# Supplementary Note: An Antibody Against the Phenylalanine Face of an SCP2 Domain

## The phenylalanine pair and its surroundings

Two phenylalanines stand side by side near the end of a helix in this target, and the second is the most distinctive feature of the surface studied here: a large, flat, greasy side chain. The target is an SCP2 domain-containing protein from Nitrososphaerota, and SCP2 domains are best known for binding lipids. The binder is an antibody Fv, a heavy-chain and a light-chain variable domain. All structures and all binding outcomes in this note are computational predictions, presumably reasonable ones, and none has been measured in a laboratory.

Target sequence: MVNKSLSALRELVALASEKPLIKMRTARMVKTFQFKPSDSPPYYLQIVNGVLKVGEGEATNPVATIIATDEDLAGIIKGNVDPVQLFFAGRVKVQGSLFDAQELATILRDAAR

Starting binder sequence: VH: QVQLQQPGTDLVKPGASVKLSCKASGYTFTSYQMHWVKQRPGQGLEWIGNIANGNEPLNQNEKFKNKATLTVDKSSSTAYMHLSSLTSEDSAVYYCAIIGPKDYYWGQGTTLTVSS VL: DIVMTQSQKFMSTSVGDRVSVTCKASQNVGNLLAWYQQKPGQSPKALIYSATKRISGVPDRFTGSGSGTDFTLTISDVQSEDLTEYFCEQLGNFPLTFGGGTKLEIK

This is the structural model for those sequences.
């Protein structure tokens, strides 16, 4: 079974590689973000100097771990759902840096345009 | 309407343990994260940790790692904080709190006095 | 840990005045900042979330501004009930941390 959120993330990364604004915004980043769907296998996003790469499984040093259902993660990645509201409602749980998680959410939303 | 009910006071001896309670009503208990905050006179507010539904630990302040243990009883909609090895430094008001999308809800606090 | 500094512990003001309470974070917290009011013997009451957004029911004389590391709570047309204590709290990283507080007093 293919994760909807992982598939959405791969599509988004492909689109982001063609967007100069996203490359400029991520040009100085060296950060890894862990995604742990409650109902699907984990995966991560690595951003290194403007290059975005998706990996399966668990990363070694993520700045933040985002925990939610696969459906909620897909909605966040596609820009359809406000992750701040889901966080305060308890549907998205964050371990580590909330600031970096919020920054990622804005990067993903901008990339989806 | 969201309400968080805490006992008003508790008096304990040094070296003992205490279990502080926070009974929630007026919302779906498992939909929110419960936070605990310590306030000593003149020392300000210190965040202790948060917990979702008792089976999913979220985050805890390292300062309280060996002092406070957070739990939840879903059947009674009650959050608990267990404080161990009490000293006079633990005398404080302890709040439970829920953070909603546009509203924040705080209990009235329990004043804990460690007699020494 | 992110240190939140409210450099003035006490501020003197008068009813009808405009006063600004400041808060500085030791690290960038974006807009993940809340302002609280606390009256003696009461629990904290949230006024502002996301640095600039007013909690429902909070009078519009309370205004939050700033982002990143420098934040301000402004009270226009100060009322007698506003002469109490104010705290900031950052929600940018765990552990969540609070400023030391600023007490508004009658001039």
């Amino acid at each position: 079974m293919v994760n909807k959120s992982l598939s959405a993330l791969r599509e988004l990364v492909a689109l982001a590689s063609e967007k100069p604004l996203i490359k400029m915004r991520t040009a100085r980043m060296v950060k890894t973000f862990q995604f742990k769907p409650s109902d699907s296998p984990p995966y991560y996003l690595q951003i290194v100097n403007g290059v975005l790469k998706v990996g399966e499984g668990e990363a070694t040093n993520p700045v933040a771990t985002i925990i939610a259902t696969d459906e909620d993660l897909a909605g966040i990645i596609k820009g359809n759902v406000d992750p701040v509201q889901l966080f305060f409602a308890g549907r998205v749980k964050v371990q580590g840096s909330l600031f970096d998680a919020q920054e990622l959410a804005t990067i993903l939303r901008d990339a989806a345009r | 309407q969201v309400q968080l009910q805490q006992p008003g006071t508790d008096l304990v001896k040094p070296g003992a343990s205490v279990k502080l309670s926070c009974k929630a009503s007026g919302y779906t208990f498992t939909s929110y994260q419960m936070h605990w905050v310590k306030q000593r006179p003149g020392q300000g507010l210190e965040w202790i940790g948060n917990i979702a539904n008792g089976n999913e630990p979220l985050n805890q302040n390292e300062k309280f790692k060996n002092k406070a243990t957070l739990t939840v009883d879903k059947s009674s909609s009650t959050a608990y904080m267990h404080l161990s090895s009490l000293t006079s430094e633990d005398s404080a008001v302890y709040y439970c709190a829920i953070i909603g999308p546009k509203d924040y809800y705080w209990g009235q606090g329990t004043t804990l006095t460690v007699s020494s | 840990d992110i240190v939140m500094t409210q450099s003035q512990k006490f501020m003197s003001t008068s009813v009808g005045d405009r006063v600004s309470v400041t808060c500085k974070a030791s690290q960038n917290v974006g807009n993940l900042l809340a302002w609280y009011q606390q009256k003696p013997g009461q629990s904290p009451k949230a006024l502002i979330y996301s640095a600039t957004k007013r909690i429902s029911g909070v009078p519009d004389r309370f205004t939050g501004s700033g982002s990143g590391t420098d934040f301000t709570l402004t009270i226009s047309d100060v009322q007698s009930e506003d002469l109490t204590e104010y705290f900031c709290e950052q929600l940018g990283n765990f552990p969540l941390t609070f400023g030391g507080g600023t007490k508004l007093e009658i001039k």

Numbering runs sequentially along each chain. The phenylalanine pair is F87 and F88. Around it lie V84, Q85 and A89 on the same helix, the turn at G90, the strand residues K93 to Q95, and a second greasy cluster at L98 and F99. The patch is mostly hydrophobic, with K93 as a positive charge at its edge. The model does not settle on a placement for the starting antibody, so the contacts of its residues are unknown. This antibody serves as the baseline at the outset.

## The first and third light-chain loops

The first step combines heavy-chain E56Y, in the second loop, with light-chain L32I in the first loop and light-chain L91K in the third. What the original residues touch is not known. With E56Y, L32I and L91K, the binder is expected to bind less tightly. No reliable placement emerges, so contacts cannot explain the drop, though a charged lysine may suit a greasy surface poorly. The baseline stays.

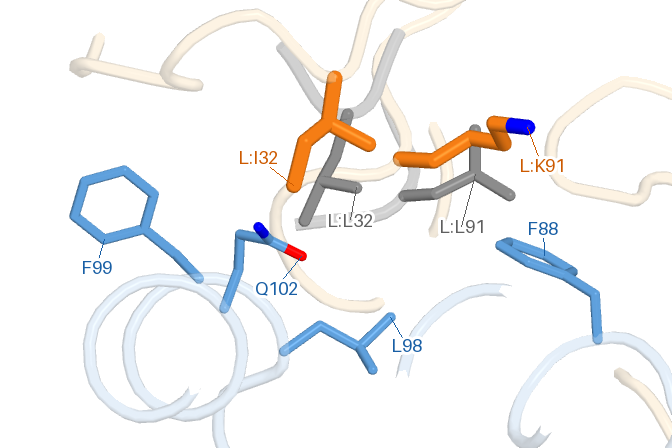
Light-chain L32I and L91K, with the old side chains in gray, the new ones in orange and the target's F88, L98, F99 and Q102 in blue. In every panel, a dashed line is a polar contact in that particular model; only those that persist from model to model count as bonds in the text.

The next step stays in the first light-chain loop with N28K, G30D and L32V, again with no known contacts beforehand. The affinity of the N28K, G30D and L32V variant is estimated to be lower than that of the baseline. The pose remains unresolved. Two of the mutations add charge and the third trims a leucine, and nothing separates their effects. None is kept.

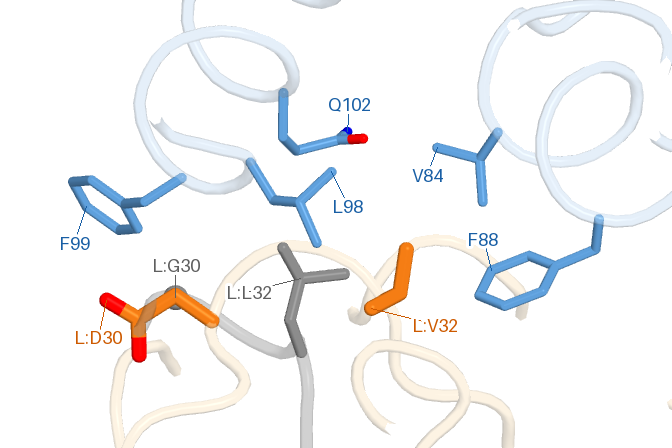
Light-chain L32V and G30D beside the target's V84, F88, L98, F99 and Q102.

Heavy-chain P101K, in the third loop, now joins light-chain L91Q and G92P, neighbors in the third light-chain loop. The roles of the old residues are still undefined. Carrying P101K, L91Q and G92P, the binder is predicted to attach less firmly. There is still no dependable pose. Proline is far more rigid than glycine, which may disturb the loop, but this is only an inference. The baseline is unchanged.

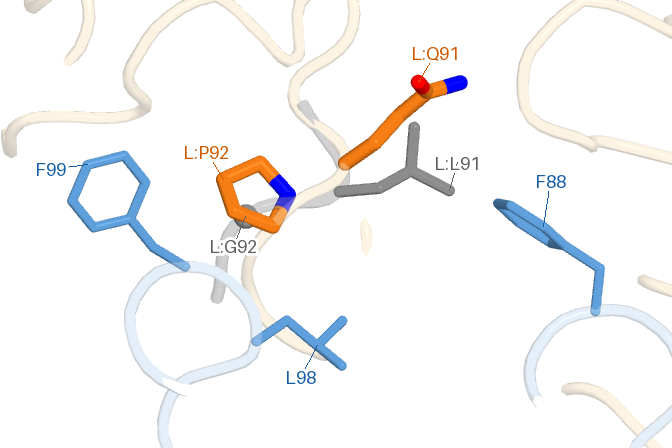
Light-chain G92P and L91Q beside the target's F88, L98 and F99.

## The second and first heavy-chain loops

This step changes two neighbors in the second heavy-chain loop, L58S and N59K, whose earlier contacts are unknown. With L58S and N59K, the binder is expected to bind less tightly. The new residues have no trustworthy contacts either, and the cause stays open. Both mutations are dropped.

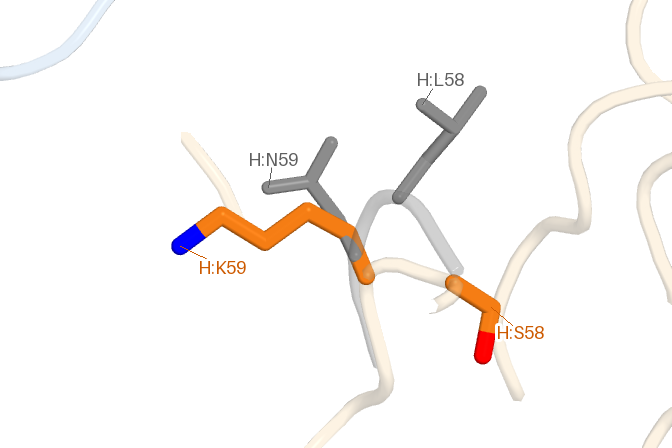
Heavy-chain N59K and L58S, with the old binder laid onto the new pose and no target residue close enough to be drawn.

Heavy-chain S31A, in the first loop, removes a hydroxyl group, while light-chain L91I swaps one greasy side chain for another of equal size but different branching. Neither original residue has a defined partner. The affinity of the S31A and L91I variant is estimated to be lower than that of the baseline. These are gentle substitutions, and no contact accounts for the loss. The baseline carries on.

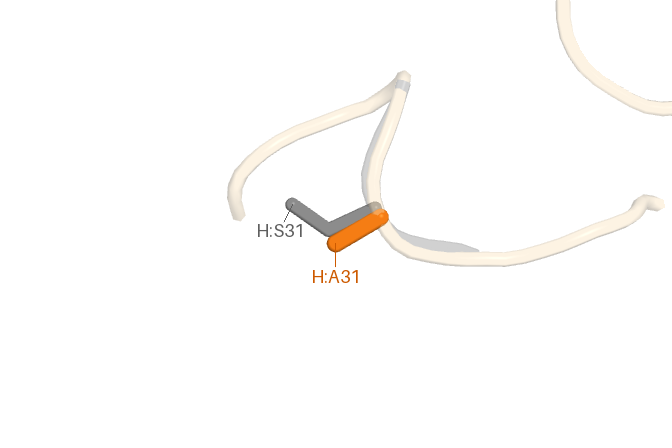
Heavy-chain S31A, with the old binder laid onto the new pose and no target residue close enough to be drawn.

Heavy-chain S31D and Q33F, both in the first loop, are paired with light-chain G30F. The contacts they replace are undetermined. Carrying S31D, Q33F and G30F, the binder is predicted to attach less firmly. The pose stays uncertain. Q33F gives up a polar side chain that could form hydrogen bonds, which may matter, but its companions could be equally responsible. None of the three is kept.

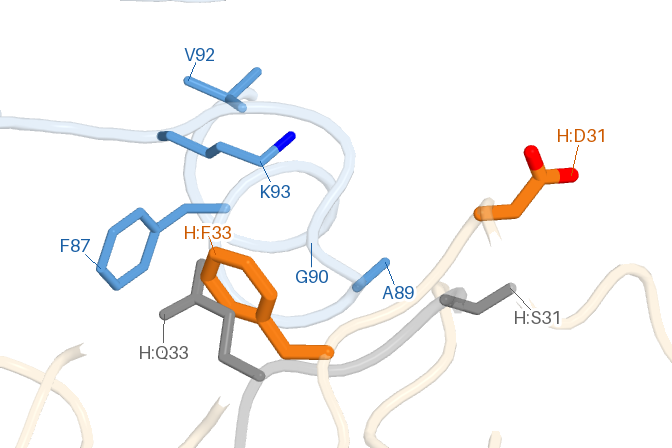
Heavy-chain Q33F and S31D beside the target's F87, A89, G90, V92 and K93.

Heavy-chain A52D places a negative charge in the second loop, and light-chain L32G strips a side chain from the first light-chain loop. What A52 and L32 contribute is unclear. With A52D and L32G, the binder is expected to bind less tightly. Contacts again give no account. Losing a leucine next to a greasy surface is a plausible cost, though A52D could share the blame. The baseline holds.

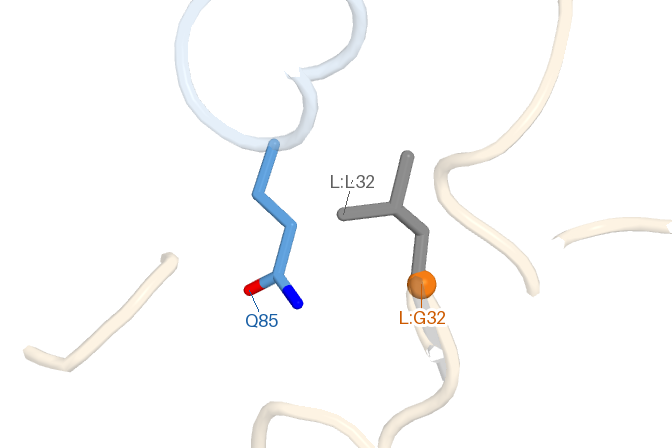
Light-chain L32G beside the target's Q85, with the old binder laid onto the new pose.

The next step joins heavy-chain S31L to light-chain G92V, so a larger hydrophobic side chain enters each loop. The prior contacts are unresolved. The affinity of the S31L and G92V variant is estimated to be lower than that of the baseline. No confident contacts form. Added greasiness is evidently not enough in the model, even against a hydrophobic patch. Neither mutation is kept.

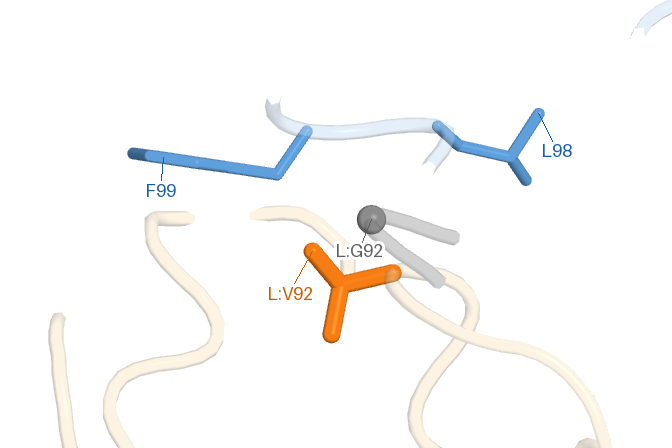
Light-chain G92V beside the target's L98 and F99.

## Light-chain position 92 and its partners

Heavy-chain Q33R is combined with light-chain G92Q and F94L. The residues they replace have no established contacts. Carrying Q33R, G92Q and F94L, the binder is predicted to attach less firmly. The pose is too uncertain to interpret, and nothing shows which of the three matters. The baseline remains.

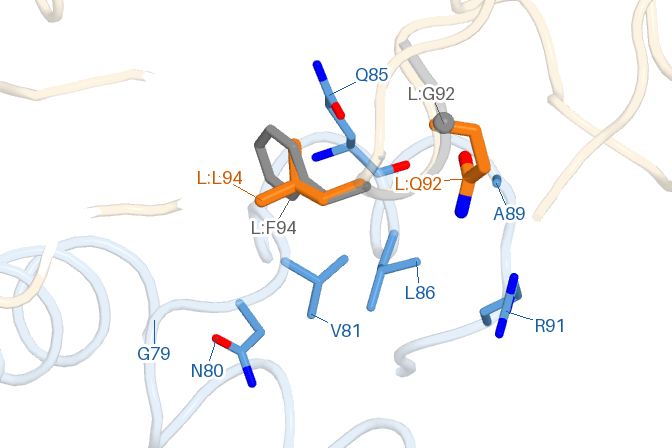
Light-chain G92Q and F94L beside the target's G79, N80, V81, Q85, L86, A89 and R91, with the old binder laid onto the new pose.

Heavy-chain E56Y returns, this time with light-chain G92I. Contacts for E56 and G92 are still lacking. With E56Y and G92I, the binder is expected to bind less tightly. No reliable contact appears. Isoleucine is much bulkier than glycine and may crowd the loop, but E56Y is also present. Both are set aside.

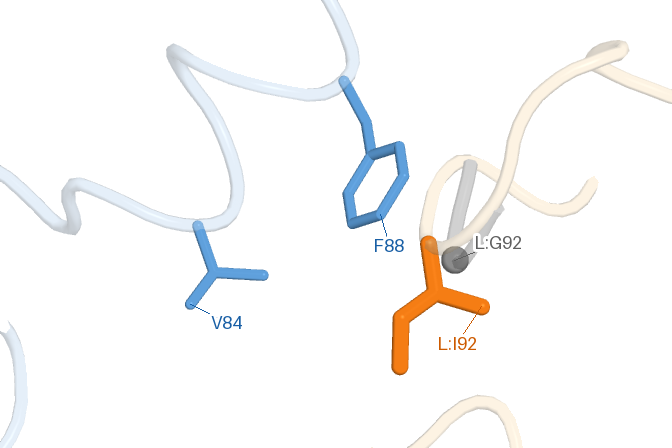
Light-chain G92I beside the target's V84 and F88, with the old binder laid onto the new pose.

Heavy-chain I99M, in the third loop, accompanies light-chain G92K. Neither old residue has a known partner. The affinity of the I99M and G92K variant is estimated to be lower than that of the baseline. The placement remains unclear. Lysine brings both length and charge to position 92, either of which may be unwelcome. The baseline is retained.

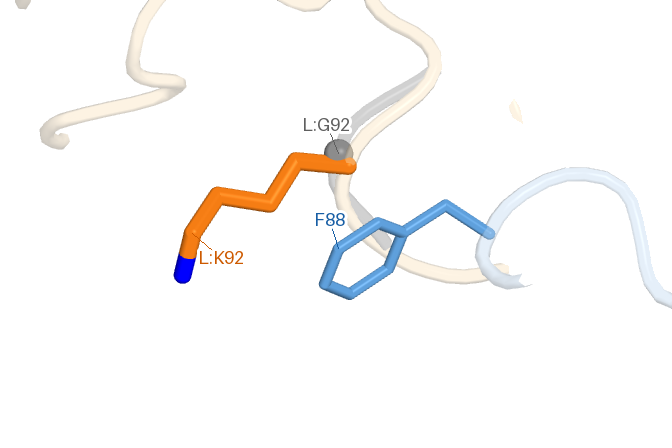
Light-chain G92K beside the target's F88, with the old binder laid onto the new pose.

Heavy-chain L58Q is tried with light-chain G30M and N31D, and the contacts of the original residues are once more undefined. Carrying L58Q, G30M and N31D, the binder is predicted to attach less firmly. With no settled pose and three simultaneous changes, the reason cannot be read. None is carried forward.

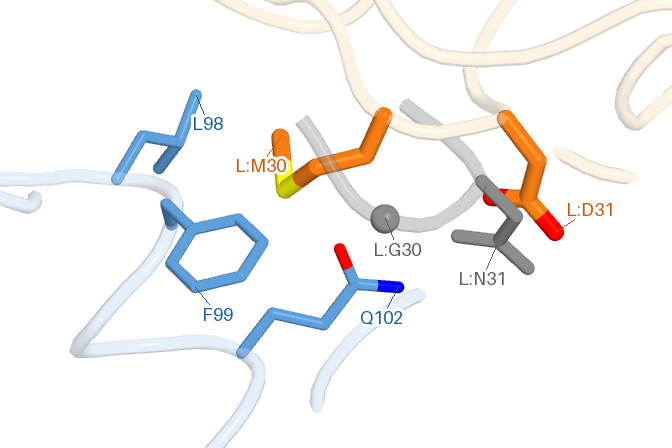
Light-chain G30M and N31D beside the target's L98, F99 and Q102.

## Heavy-chain position 101 and light-chain positions 32 and 91

Two heavy-chain prolines are replaced together: P57N in the second loop and P101V in the third. Their previous contacts are unknown. With P57N and P101V, the binder is expected to bind more tightly. V101 now rests against V84 and Q85, while N57 makes no lasting contact. Valine's compact, greasy side chain suits V84, a likely but unproven reason, since P57N comes with it. Both mutations enter the baseline.

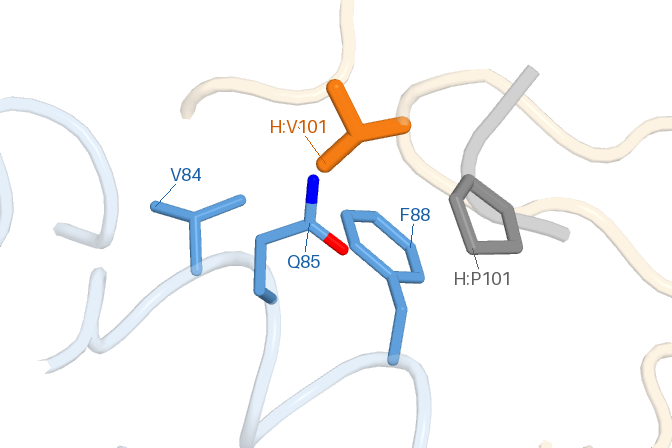
Heavy-chain P101V beside the target's V84, Q85 and F88, with the old binder laid onto the new pose.

Light-chain contacts are now visible: L32 nestles against V84, L98 and F99, and L91 lies against F88. This step changes them to L32M and L91W. The affinity of the L32M and L91W variant is estimated to be far lower than that of the baseline. The model no longer finds a convincing pose. Tryptophan is much larger than leucine and may not fit against F88, though L32M could also contribute. Both leucines stay.

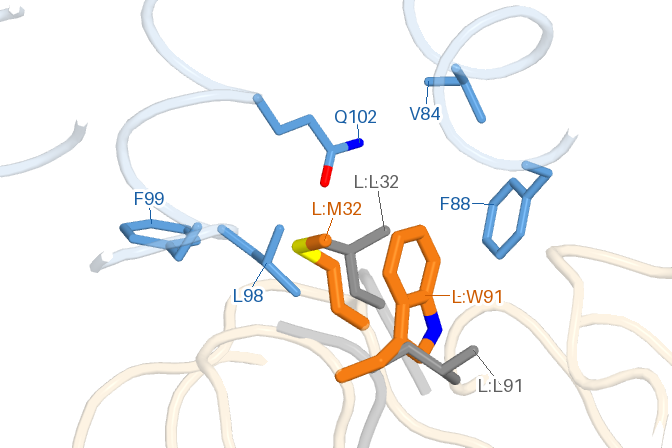
Light-chain L32M and L91W beside the target's V84, F88, L98, F99 and Q102.

## The first heavy-chain loop, K93 and the light-chain 93–94 segment

Heavy-chain T30G alters a residue without a steady contact, and heavy-chain L58D alters one that leans on K93. Carrying T30G and L58D, the binder is predicted to attach far more firmly. D58 still contacts K93, and G30 just grazes A89 and G90. Nearby, Q33 exchanges a side-chain hydrogen bond to the backbone of F87 for a backbone-to-backbone one with F88, and also meets G90. Aspartate's negative charge probably suits the lysine better than leucine does, though T30G may help too. Both join the baseline.

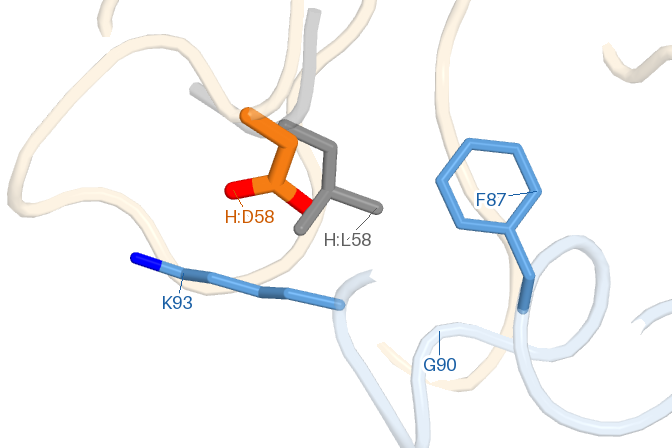
Heavy-chain L58D beside the target's F87, G90 and K93.

Heavy-chain S31R replaces a serine that brushes A89 and G90, and light-chain N93S replaces an asparagine that rests on S97. With S31R and N93S, the binder is expected to bind far less tightly. R31 only skims F88, A89 and G90, and S93 has just a slight contact with G96. Q33 loses its packing on G90, and H35 loses its packing on F88. A long, charged arginine may be a poor neighbor for this greasy helix, but the pair is not separated. The baseline stands.

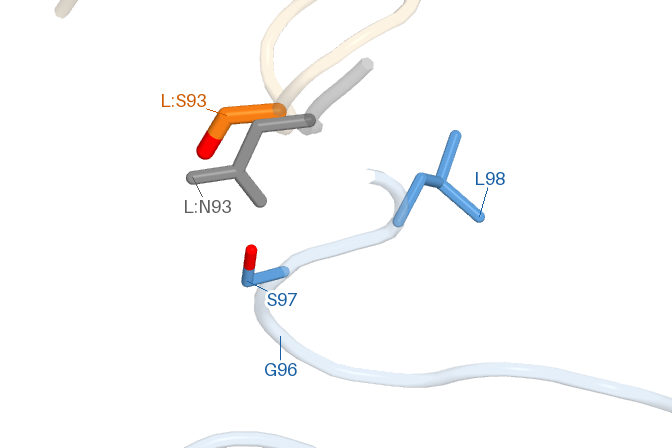
Light-chain N93S beside the target's G96, S97 and L98.

Light-chain N93S appears again, now with light-chain F94L and heavy-chain G30A. Beforehand, N93 rests on S97, F94 covers F87 and L98, and G30 touches A89 and G90 only lightly. The affinity of the G30A, N93S and F94L variant is estimated to be higher than that of the baseline. S93 forms a side-chain hydrogen bond to the backbone of G96. L94 keeps F87, gives up L98 and gains a backbone-to-backbone hydrogen bond with G96. A30 has no steady contact, Q33 returns to its side-chain bond with the backbone of F87, and L96 reaches F88. The new polar bonds at G96 may outweigh the lost packing, but no single mutation earns the credit. All three are kept.

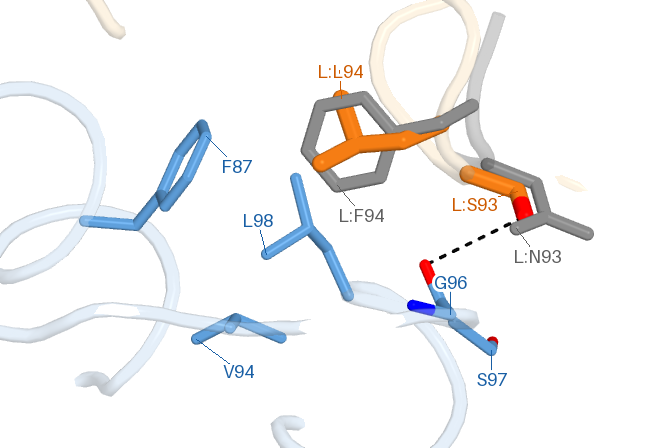
Light-chain F94L and N93S beside the target's F87, V94, G96, S97 and L98.

This step reverses three earlier changes: heavy-chain A30G and V101P, and light-chain L94F. In the baseline, A30 lacks a steady contact, V101 sits on V84 and Q85, and L94 holds F87 and G96. Carrying A30G, V101P and L94F, the binder is predicted to attach far less firmly. P101 shifts to F88, F94 regains L98 while keeping its other contacts, and G30 grazes A89 and G90. H35 and L96 both lose F88. The loss of V101's fit against V84 may contribute, although the three reversals cannot be told apart. The baseline is unchanged.

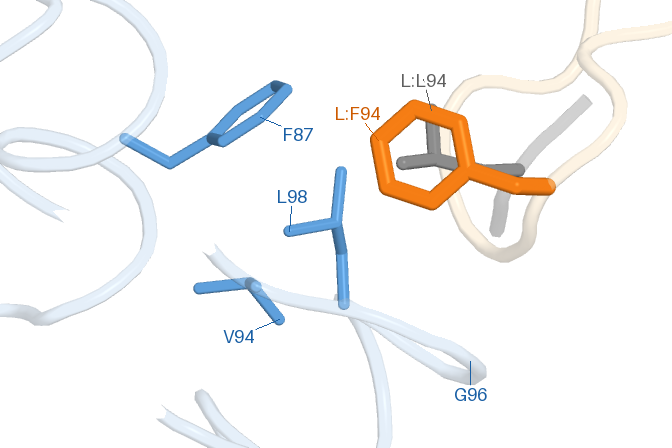
Light-chain L94F beside the target's F87, V94, G96 and L98.

The overall best is therefore the baseline carrying heavy-chain T30A, P57N, L58D and P101V with light-chain N93S and F94L. It is predicted to bind far more tightly than the starting antibody, and its modelled pose is held with moderate confidence.

Final binder sequence: VH: QVQLQQPGTDLVKPGASVKLSCKASGYTFASYQMHWVKQRPGQGLEWIGNIANGNENDNQNEKFKNKATLTVDKSSSTAYMHLSSLTSEDSAVYYCAIIGVKDYYWGQGTTLTVSS VL: DIVMTQSQKFMSTSVGDRVSVTCKASQNVGNLLAWYQQKPGQSPKALIYSATKRISGVPDRFTGSGSGTDFTLTISDVQSEDLTEYFCEQLGSLPLTFGGGTKLEIK

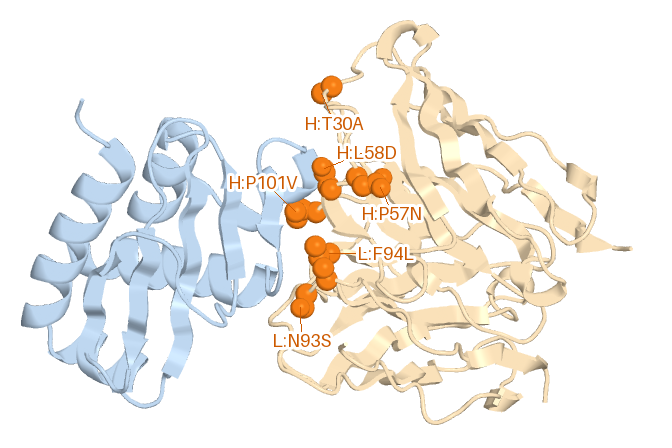
The whole final complex, with the target in pale blue, the binder in pale orange and the side chains that differ from the start as orange spheres.

## What this surface asks of a binder

The predictions favor a greasy center with hydrogen bonds around it. F88 is covered by heavy-chain H35 and light-chain L91 and L96, while light-chain L32 fills the space by V84 and F99. Leucine is the choice to keep at light-chain 32 and 91: every replacement tried there is predicted to fare worse, though always in company.

Heavy-chain 101 favors a compact hydrophobic residue. Valine appears in the improved designs, while lysine and a return to proline accompany predicted losses. Heavy-chain 33 favors glutamine, whose side chain can bond to the backbone of F87; phenylalanine and arginine both coincide with weaker predictions. Heavy-chain 58 favors aspartate near K93, where serine and glutamine bring no gain, although D58 is not among the main contacts of the final pose.

Light-chain 92 is best left as glycine, which bonds through its backbone to L98 and F99; proline, valine, glutamine, isoleucine and lysine all accompany predicted losses. Beside it, serine at 93 and leucine at 94 work together in the final design, yet each also appears in a weaker combination, so their value depends on context.

The changes the predictions advise against are bulk or charge at light-chain 92, a tryptophan against F88, and an arginine at heavy-chain 31. Since nearly every lesson comes from combined mutations, testing them singly is the natural way to firm them up.